Side-chain preferences of a minibinder against Acidovorax glutathione peroxidase

The starting design is a 69-residue minibinder that lays two helices, and the loop between them, against strands and loops of a glutathione peroxidase from Acidovorax.

Target sequence: MTDHTAPAPDARPALPDHLSVDPRSPHHAPAVFEHDIGIRLNGKERFDVQEYCVSEGWVKVPAGKTVDRKGQPLMIKLKGTVEAFYR

Starting binder sequence: SSEDDEEFELIIEAIRNGPDENSPDISEAIANKVKSGAGSRAIRRELRRAARRHAEEYPDALAALDAAD

Here is the predicted structure of the unmutated complex.
Amino acid sequence: MTDHTAPAPDARPALPDHLSVDPRSPHHAPAVFEHDIGIRLNGKERFDVQEYCVSEGWVKVPAGKTVDRKGQPLMIKLKGTVEAFYR
Amino acid sequence: SSEDDEEFELIIEAIRNGPDENSPDISEAIANKVKSGAGSRAIRRELRRAARRHAEEYPDALAALDAAD
């Protein structure tokens, strides 16, 4: 039996245009992190992405263990074609 | 070390994509790492080449890279 008389919401929420893993970020969306998320930059999947924006075309990744002036991980913005997807 | 070179390769890619709000922190981080002896000669040359294309945004990095050259 199917219950699709009206379109039900997908079981997984739509991935936002702009998403951050940081819970203090205004771009954090906890519901999407209940699922496995993949990110590609220029067609190559990356596994170190901490924040992305599809429309602006960038991802942010930490530069290894390098820190900024405040002692926080140095975030590097890499530009390109961004694709976010659920696995 | 190869770990330093991998980090610098990410940084080089970011510089090549153009300056952003993190460029001042990137410039200072490069300078500190170069002054501490991080990065092979080859990666430092590539880093200097990339930073020169946006020289006004990476002054600390260029100063340290030029001094090490």
């Amino acid at each position: 039996m199917t219950d699709h008389t009206a379109p039900a919401p997908d079981a997984r929420p739509a991935l936002p245009d702009h998403l951050s893993v940081d819970p203090r970020s205004p771009h954090h969306a906890p519901a999407v992190f209940e699922h496995d998320i993949g990110i590609r930059l220029n067609g190559k999947e990356r596994f170190d992405v901490q924040e992305y924006c599809v429309s602006e075309g960038w991802v942010k990744v930490p530069a290894g263990k390098t820190v900024d002036r405040k002692g926080q991980p140095l975030m590097i913005k890499l530009k390109g074609t961004v694709e976010a997807f659920y696995r | 070390s190869s770990e330093d070179d991998e980090e610098f390769e990410l940084i080089i890619e970011a510089i090549r994509n153009g300056p952003d709000e993190n460029s001042p922190d990137i410039s200072e981080a490069i300078a500190n790492k170069v002054k501490s002896g991080a990065g092979s000669r080859a990666i430092r040359r590539e880093l200097r080449r990339a930073a020169r294309r946006h020289a006004e945004e990476y002054p600390d990095a260029l100063a340290a890279l030029d001094a090490a050259d």

All structures and outcomes described here are computational predictions, not measurements.

In the binder's first helix, Glu7 rests against target Ala63 and Gly64 and hydrogen-bonds to Thr66 and the Lys65 backbone in the same target loop. Binder Ile11, Glu13 and Asn17 follow a target strand, meeting Ile76, Leu78 and Lys79 respectively. In the binder's loop, Asp20 lies against target Lys77, and Glu21 forms salt bridges with target Lys60 and Lys77. In its second helix, Asn22 hydrogen-bonds to the backbone of target Met75, Ile26 covers target Leu74 and Ile76, Asp25 and Glu28 pair with target Arg69, and Lys33 hydrogen-bonds to target Thr66.

Each variant mutates the best binder so far, called the incumbent, and is compared with it.

1. The binder is changed by Glu7 to Gln and Asn22 to Val, and what follows for predicted binding is severe impairment. The variant cannot be placed reliably on the target, so its contacts are unknown. Glutamine removes the charge beside target Lys65 and Thr66, while the valine side chain cannot hydrogen-bond to the backbone of target Met75. Either change could be responsible, and the starting design remains the incumbent.

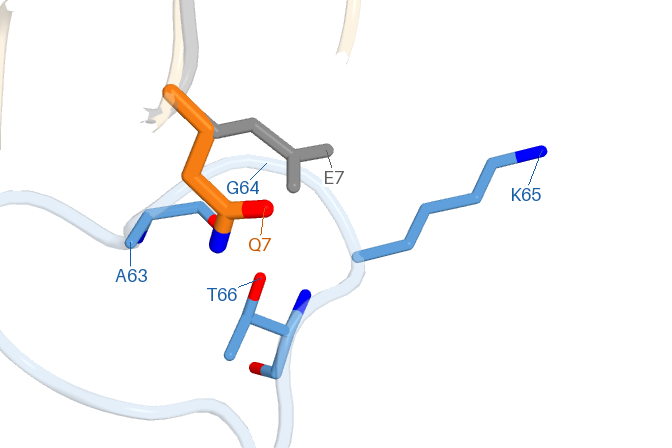
Glu7 to Gln, overlaid on the earlier design's pose, with the old side chain gray, the new one orange and target Ala63, Gly64, Lys65 and Thr66 blue. Dashes in these pictures mark polar contacts in a single prediction; the description keeps to bonds found in a majority of the models.

2. The predicted affinity for Asn22 to Asp with Asn32 to Arg is improved. Binder Asp22 gives up the hydrogen bond to target Met75 and only grazes that residue and Lys60. Further along the second helix, Arg32 reaches the backbone of target Val67 with a hydrogen bond, where the shorter asparagine had no lasting contact. Binder Leu10 also settles against target Ile76. Arginine's reach may explain the gain, but neither mutation is tested alone. Both are carried forward.

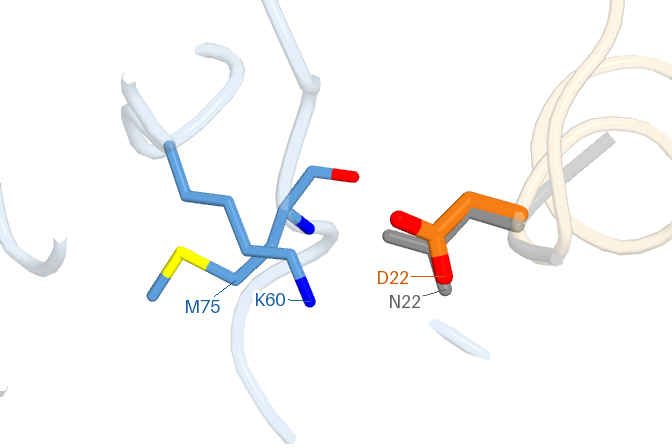
Asn22 to Asp, shown with target Lys60 and Met75.

3. The binder with Glu21 to His and Lys33 to Ile is predicted to underperform the incumbent by a wide margin. No dependable binding arrangement emerges. Histidine lacks the negative charge that paired binder Glu21 with target Lys60 and Lys77, and isoleucine puts a branched, nonpolar group where lysine lay against target Thr66. Lost charge pairing is a plausible cause, though the effects cannot be separated.

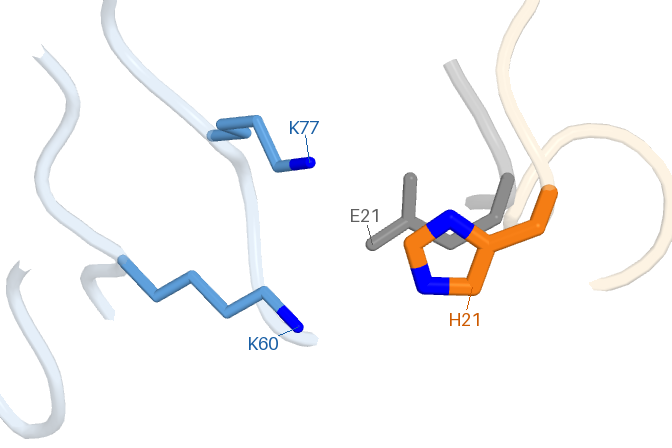
Glu21 to His, shown with target Lys60 and Lys77.

4. With Glu7 to Gln and Asn17 to Glu, the variant's modelled binding falls far below the incumbent's. Binder Glu7 had engaged the target loop at Ala63, Gly64 and Thr66, and binder Asn17 had rested on target Lys79. An acid near that lysine looks reasonable, yet the complex is too uncertain to show any pairing. Gln7 has now appeared in two large losses, but always with another mutation.

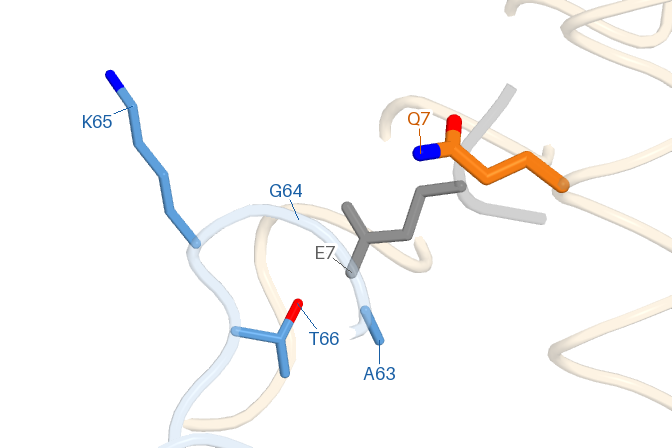
Glu7 to Gln beside target Ala63, Gly64, Lys65 and Thr66.

5. The pair Ile11 to Ala and Glu13 to Phe is computed to be strongly affinity-reducing. The variant has no trustworthy placement. Alanine removes most of the hydrocarbon that met target Ile76, while phenylalanine puts a rigid ring where a flexible side chain met target Leu78. Either could spoil the fit of the first helix along the strand, and neither is kept.

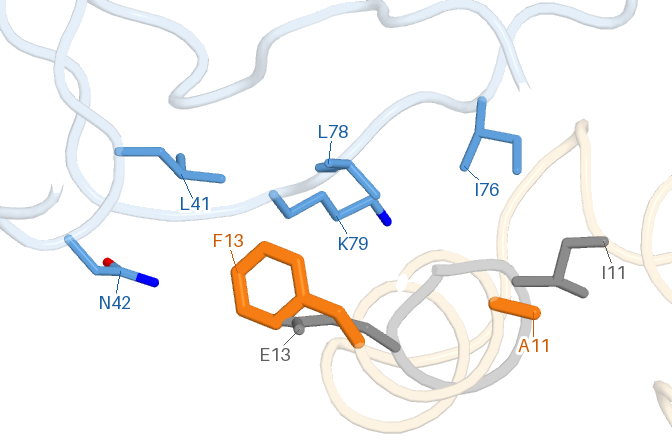
Ile11 to Ala and Glu13 to Phe, shown with target residues including Ile76, Leu78 and Lys79.

6. Changing Leu10 to Ala impairs predicted binding. From the first helix, leucine lay against target Val61, Ile76 and Leu78, whereas alanine only brushes the latter two. Target Ala63 also exchanges its contact with binder Glu7 for one with binder Ile11. A methyl group is probably too small to cover this hydrophobic surface, and leucine stays.

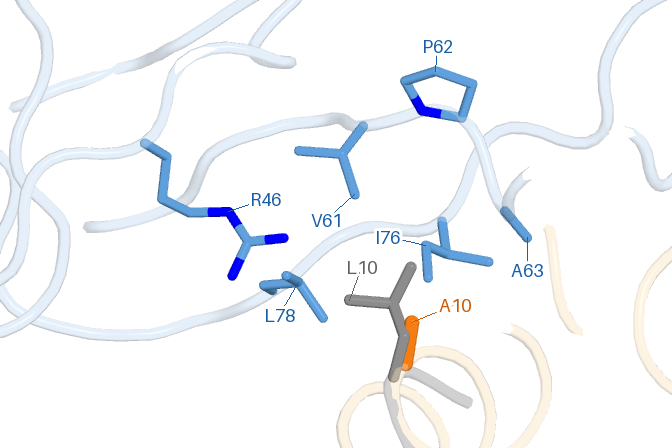
Leu10 to Ala, shown with target residues including Val61, Ala63, Ile76 and Leu78.

7. For Ala14 to Ser with Glu28 to Ala, expected affinity is improved. In the first helix, binder Ser14 skims target Ile76 and Lys77 as alanine did, and now Leu78 too. In the second, binder Ala28 still touches target Arg69 but loses the salt bridge. Binder Leu10 also draws away from target Ile76 and Leu78. These contacts do not explain the gain, although they suggest that this salt bridge is dispensable. Both mutations pass into the new incumbent.

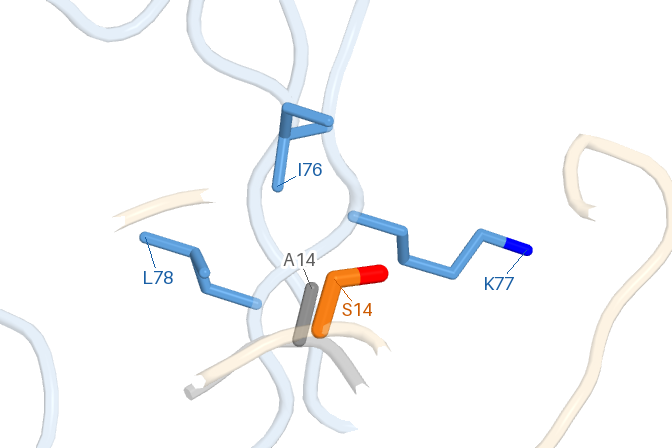
Ala14 to Ser beside target Ile76, Lys77 and Leu78.

8. The binder with Asn17 to Tyr roughly matches the incumbent in predicted binding. Tyrosine keeps the contact with target Lys79 and adds a hydrogen bond to its backbone. Binder Ile11 gains target Ala63, while binder Ser14 closes on target Ile76 and hydrogen-bonds to the Lys77 backbone. The added contacts bring no clear advantage, so asparagine is retained.

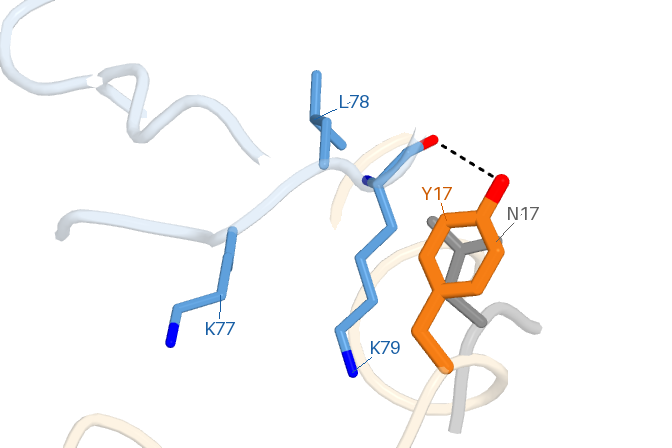
Asn17 to Tyr beside target Lys77, Leu78 and Lys79.

9. With Glu21 to Arg and Ala29 to Tyr, the variant's computed binding underperforms the incumbent's. The salt bridge to target Lys77 disappears, and binder Arg21 brings a positive charge close to target Lys60. In the second helix, binder Tyr29 presses against target Ala63, Thr66 and Leu74, where alanine made only glancing contacts. Binder Ser14 gains a hydrogen bond to the target Lys77 backbone, but binder Glu7 loses its hold on target Gly64, Lys65 and Thr66. Charge repulsion and crowding by the ring are both plausible causes.

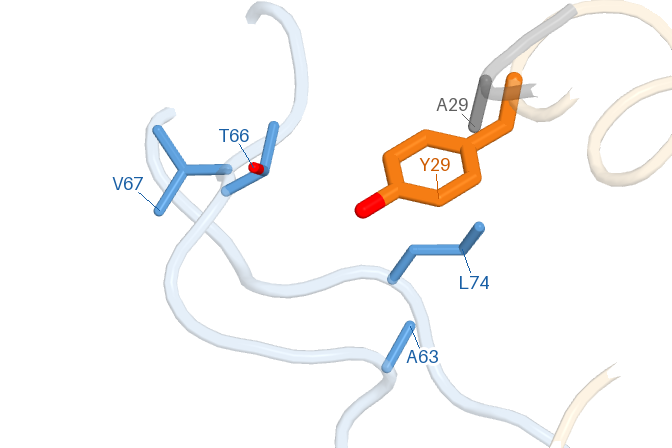
Ala29 to Tyr, shown with target Ala63, Thr66, Val67 and Leu74.

10. Asp25 to Pro is predicted to be affinity-reducing. The aspartate formed a salt bridge with target Arg69 while lying against the like-charged Asp68, whereas proline makes only faint contact with target Leu74. Any relief of repulsion seems to be outweighed by the lost contacts, or by proline's constraint on the backbone early in the second helix. Aspartate stays.

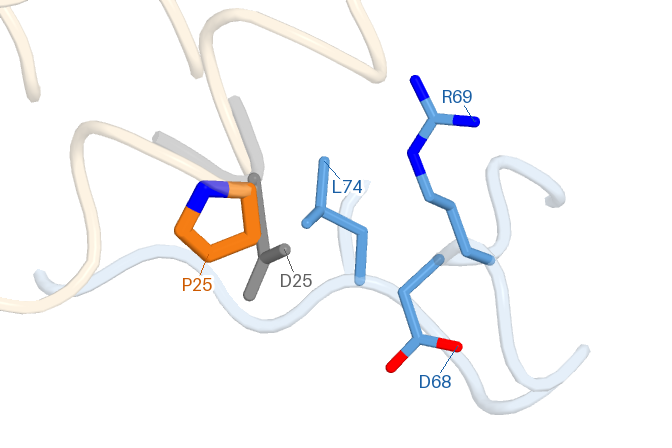
Asp25 to Pro, shown with target Asp68, Arg69 and Leu74.

11. The binder is changed by Ile26 to Tyr and Arg32 to Glu, and the modelled result is weaker binding. Tyrosine preserves the packing on target Leu74 and Ile76, and both it and binder Ser14 gain hydrogen bonds to the target Lys77 backbone. Binder Glu32, however, finds no stable partner, and its carboxylate cannot donate the hydrogen bond that arginine gave target Val67. That loss may matter, but so may the bulk of the tyrosine.

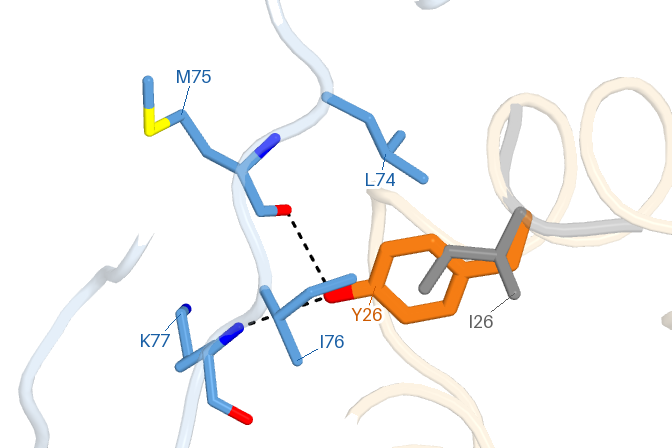
Ile26 to Tyr beside target Leu74, Met75, Ile76 and Lys77.

12. Predicted affinity for Glu21 to Gln is compromised. The salt bridge from the binder's loop to target Lys77 dwindles to a marginal contact. Because glutamine is nearly the same size as glutamate but neutral, this single mutation points to the negative charge as the useful feature. That reading also fits the losses in the variants carrying histidine or arginine here.

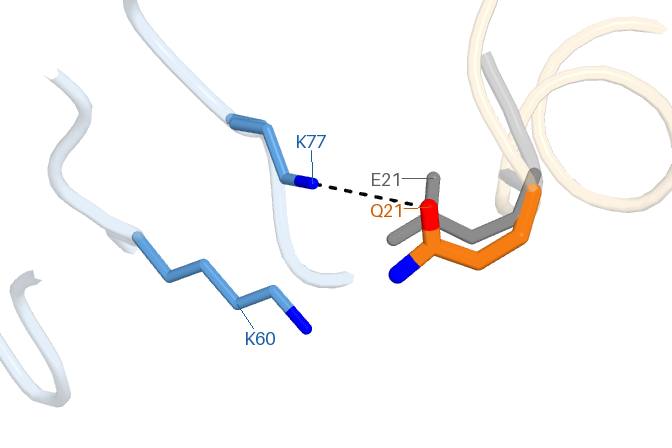
Glu21 to Gln, shown with target Lys60 and Lys77.

13. The binder with Phe8 to Leu and Ser14 to Ala is expected to bind less well than the incumbent. Neither residue at binder position 8 keeps contact with the target. The restored alanine sits against target Ile76, which serine only skimmed, yet binder Glu21 loses its salt bridge with target Lys77. Removing the hydroxyl or altering the binder's own packing might shift its loop, but the contacts do not distinguish these possibilities.

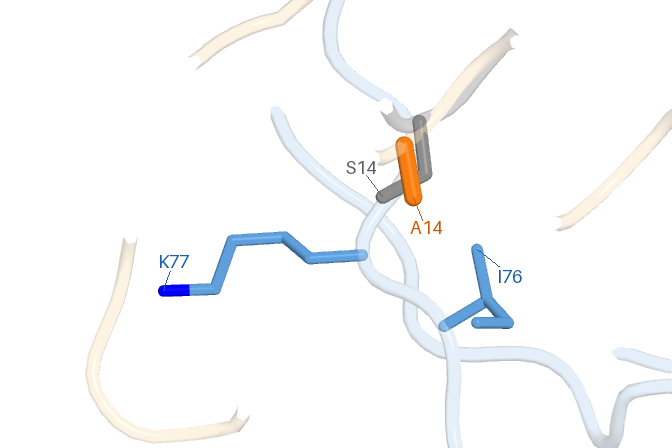
Ser14 to Ala beside target Ile76 and Lys77.

14. With Pro24 to Asn and Ile26 to Tyr, the variant's predicted binding trails far behind the incumbent's. Its position on the target is unresolved. Binder Pro24 had scarcely reached target Arg69, though it may help shape the start of the second helix, while binder Ile26 covered target Leu74 and Ile76. Both variants containing Tyr26 have lost, which casts suspicion on it without isolating it.

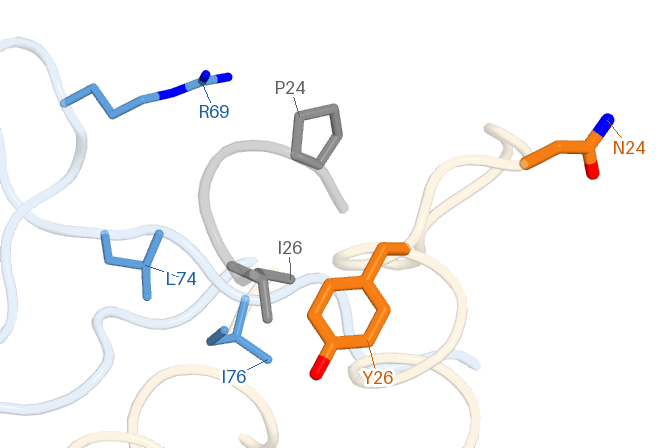
Pro24 to Asn and Ile26 to Tyr, overlaid on the earlier design's pose, with target Arg69, Leu74 and Ile76.

15. Glu7 to Met is computed to be about affinity-neutral. Methionine lies against target Ala63 and Thr66 without glutamate's hydrogen bonds. Binder Lys33 lets go of target Thr66, while binder Asn17 gains a hydrogen bond to the target Lys79 backbone. The new contacts may offset the old, so a charge at position 7 appears not to be essential. The incumbent keeps glutamate.

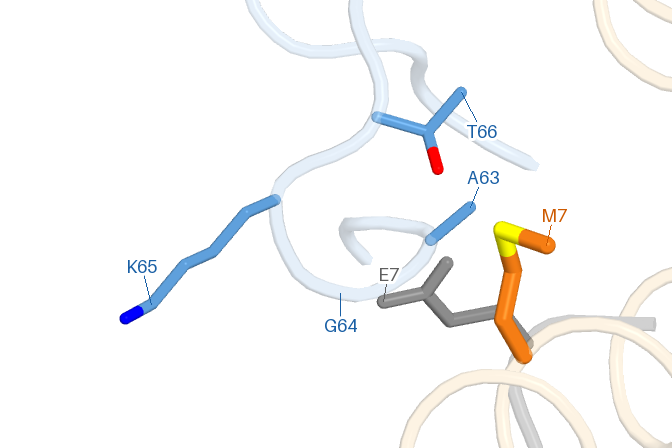
Glu7 to Met beside target Ala63, Gly64, Lys65 and Thr66.

16. Changing Glu7 to Asp enhances predicted binding. Aspartate keeps glutamate's contacts with the target loop and adds a hydrogen bond to the backbone of target Thr66. Binder Leu10 and Ile11 now meet target Ala63, and Ile11 also reaches target Leu74, while binder Asp25 eases off target Asp68. Being one methylene shorter, aspartate may fit the loop's backbone amides better and draw the helix closer. This variant becomes the incumbent.

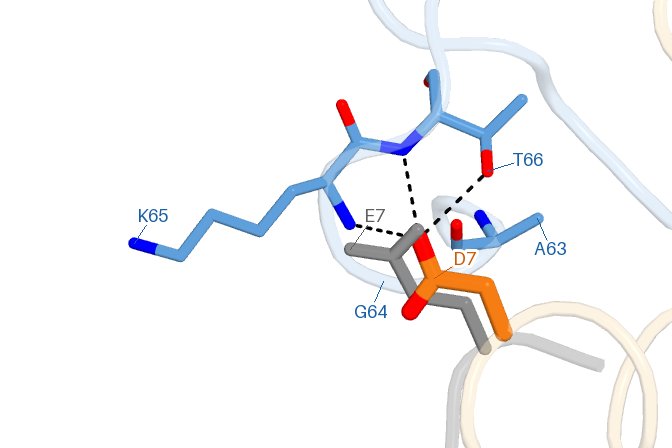
Glu7 to Asp beside target Ala63, Gly64, Lys65 and Thr66.

17. For Glu3 to Gln with Asp7 to Thr, modelled affinity is heavily compromised. Binder Glu3 had only a fleeting contact with target Lys65, and glutamine holds none. Threonine retains target Ala63 but loses Gly64 and all of aspartate's hydrogen bonds. Binder Leu10 gains target Val61 and Leu78, but binder Ile11 leaves target Ala63 and Leu74, and binder Ser14 leaves target Ile76. Unlike methionine, threonine may offer too little packing in compensation, although the charge lost at position 3 could contribute. Neither mutation is kept.

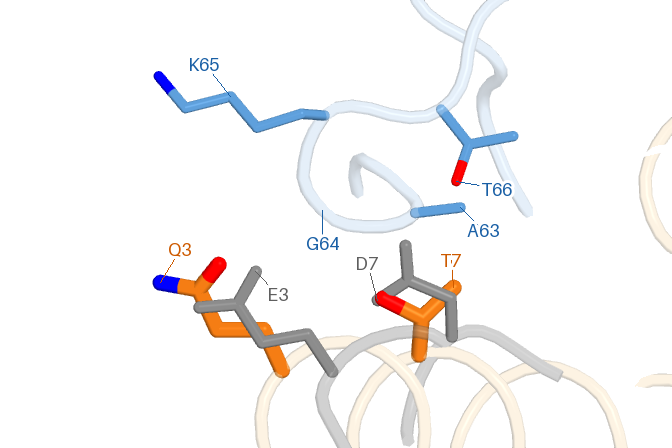
Glu3 to Gln and Asp7 to Thr, shown with target Ala63, Gly64, Lys65 and Thr66.

The best design overall is variant 16, which carries Glu7 to Asp, Ala14 to Ser, Asn22 to Asp, Glu28 to Ala and Asn32 to Arg. Its interface is confidently modelled, and its predicted binding is far better than that of the starting design.

Final binder sequence: SSEDDEDFELIIESIRNGPDEDSPDISAAIARKVKSGAGSRAIRRELRRAARRHAEEYPDALAALDAAD

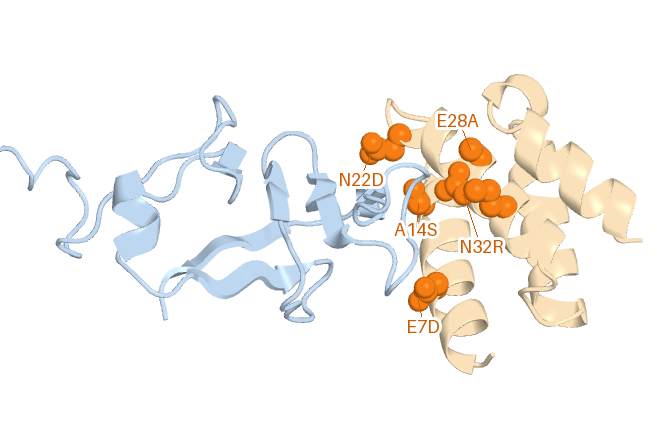
The whole final complex, with the target pale blue, the binder pale orange and the side chains that differ from the start as orange spheres.

The predictions favor a binder that combines well-placed acids with hydrophobic packing. Single mutations give the clearest support to Asp7, whose short side chain hydrogen-bonds to target Lys65 and Thr66, and to Glu21, which pairs with target Lys60 and Lys77. They also favor leucine over alanine at binder position 10, and aspartate over proline at position 25, near target Arg69.

Other preferences rest on paired mutations and the final model. Aliphatic Ile11 and Ile26 of the binder cover target Ala63, Leu74 and Ile76. Its small polar Ser14 and long Arg32 hydrogen-bond to the target backbone at Lys77 and Val67 respectively, its Asp22 pairs with target Lys60, and its Lys33 hydrogen-bonds to target Thr66.

The predictions argue against neutralizing or reversing the charge at binder position 21, trimming position 10 to alanine and placing proline at 25. Less certainly, they disfavor glutamine or threonine at 7 and tyrosine at 26 or 29. Extra contact from a larger side chain is not enough in itself to improve predicted binding.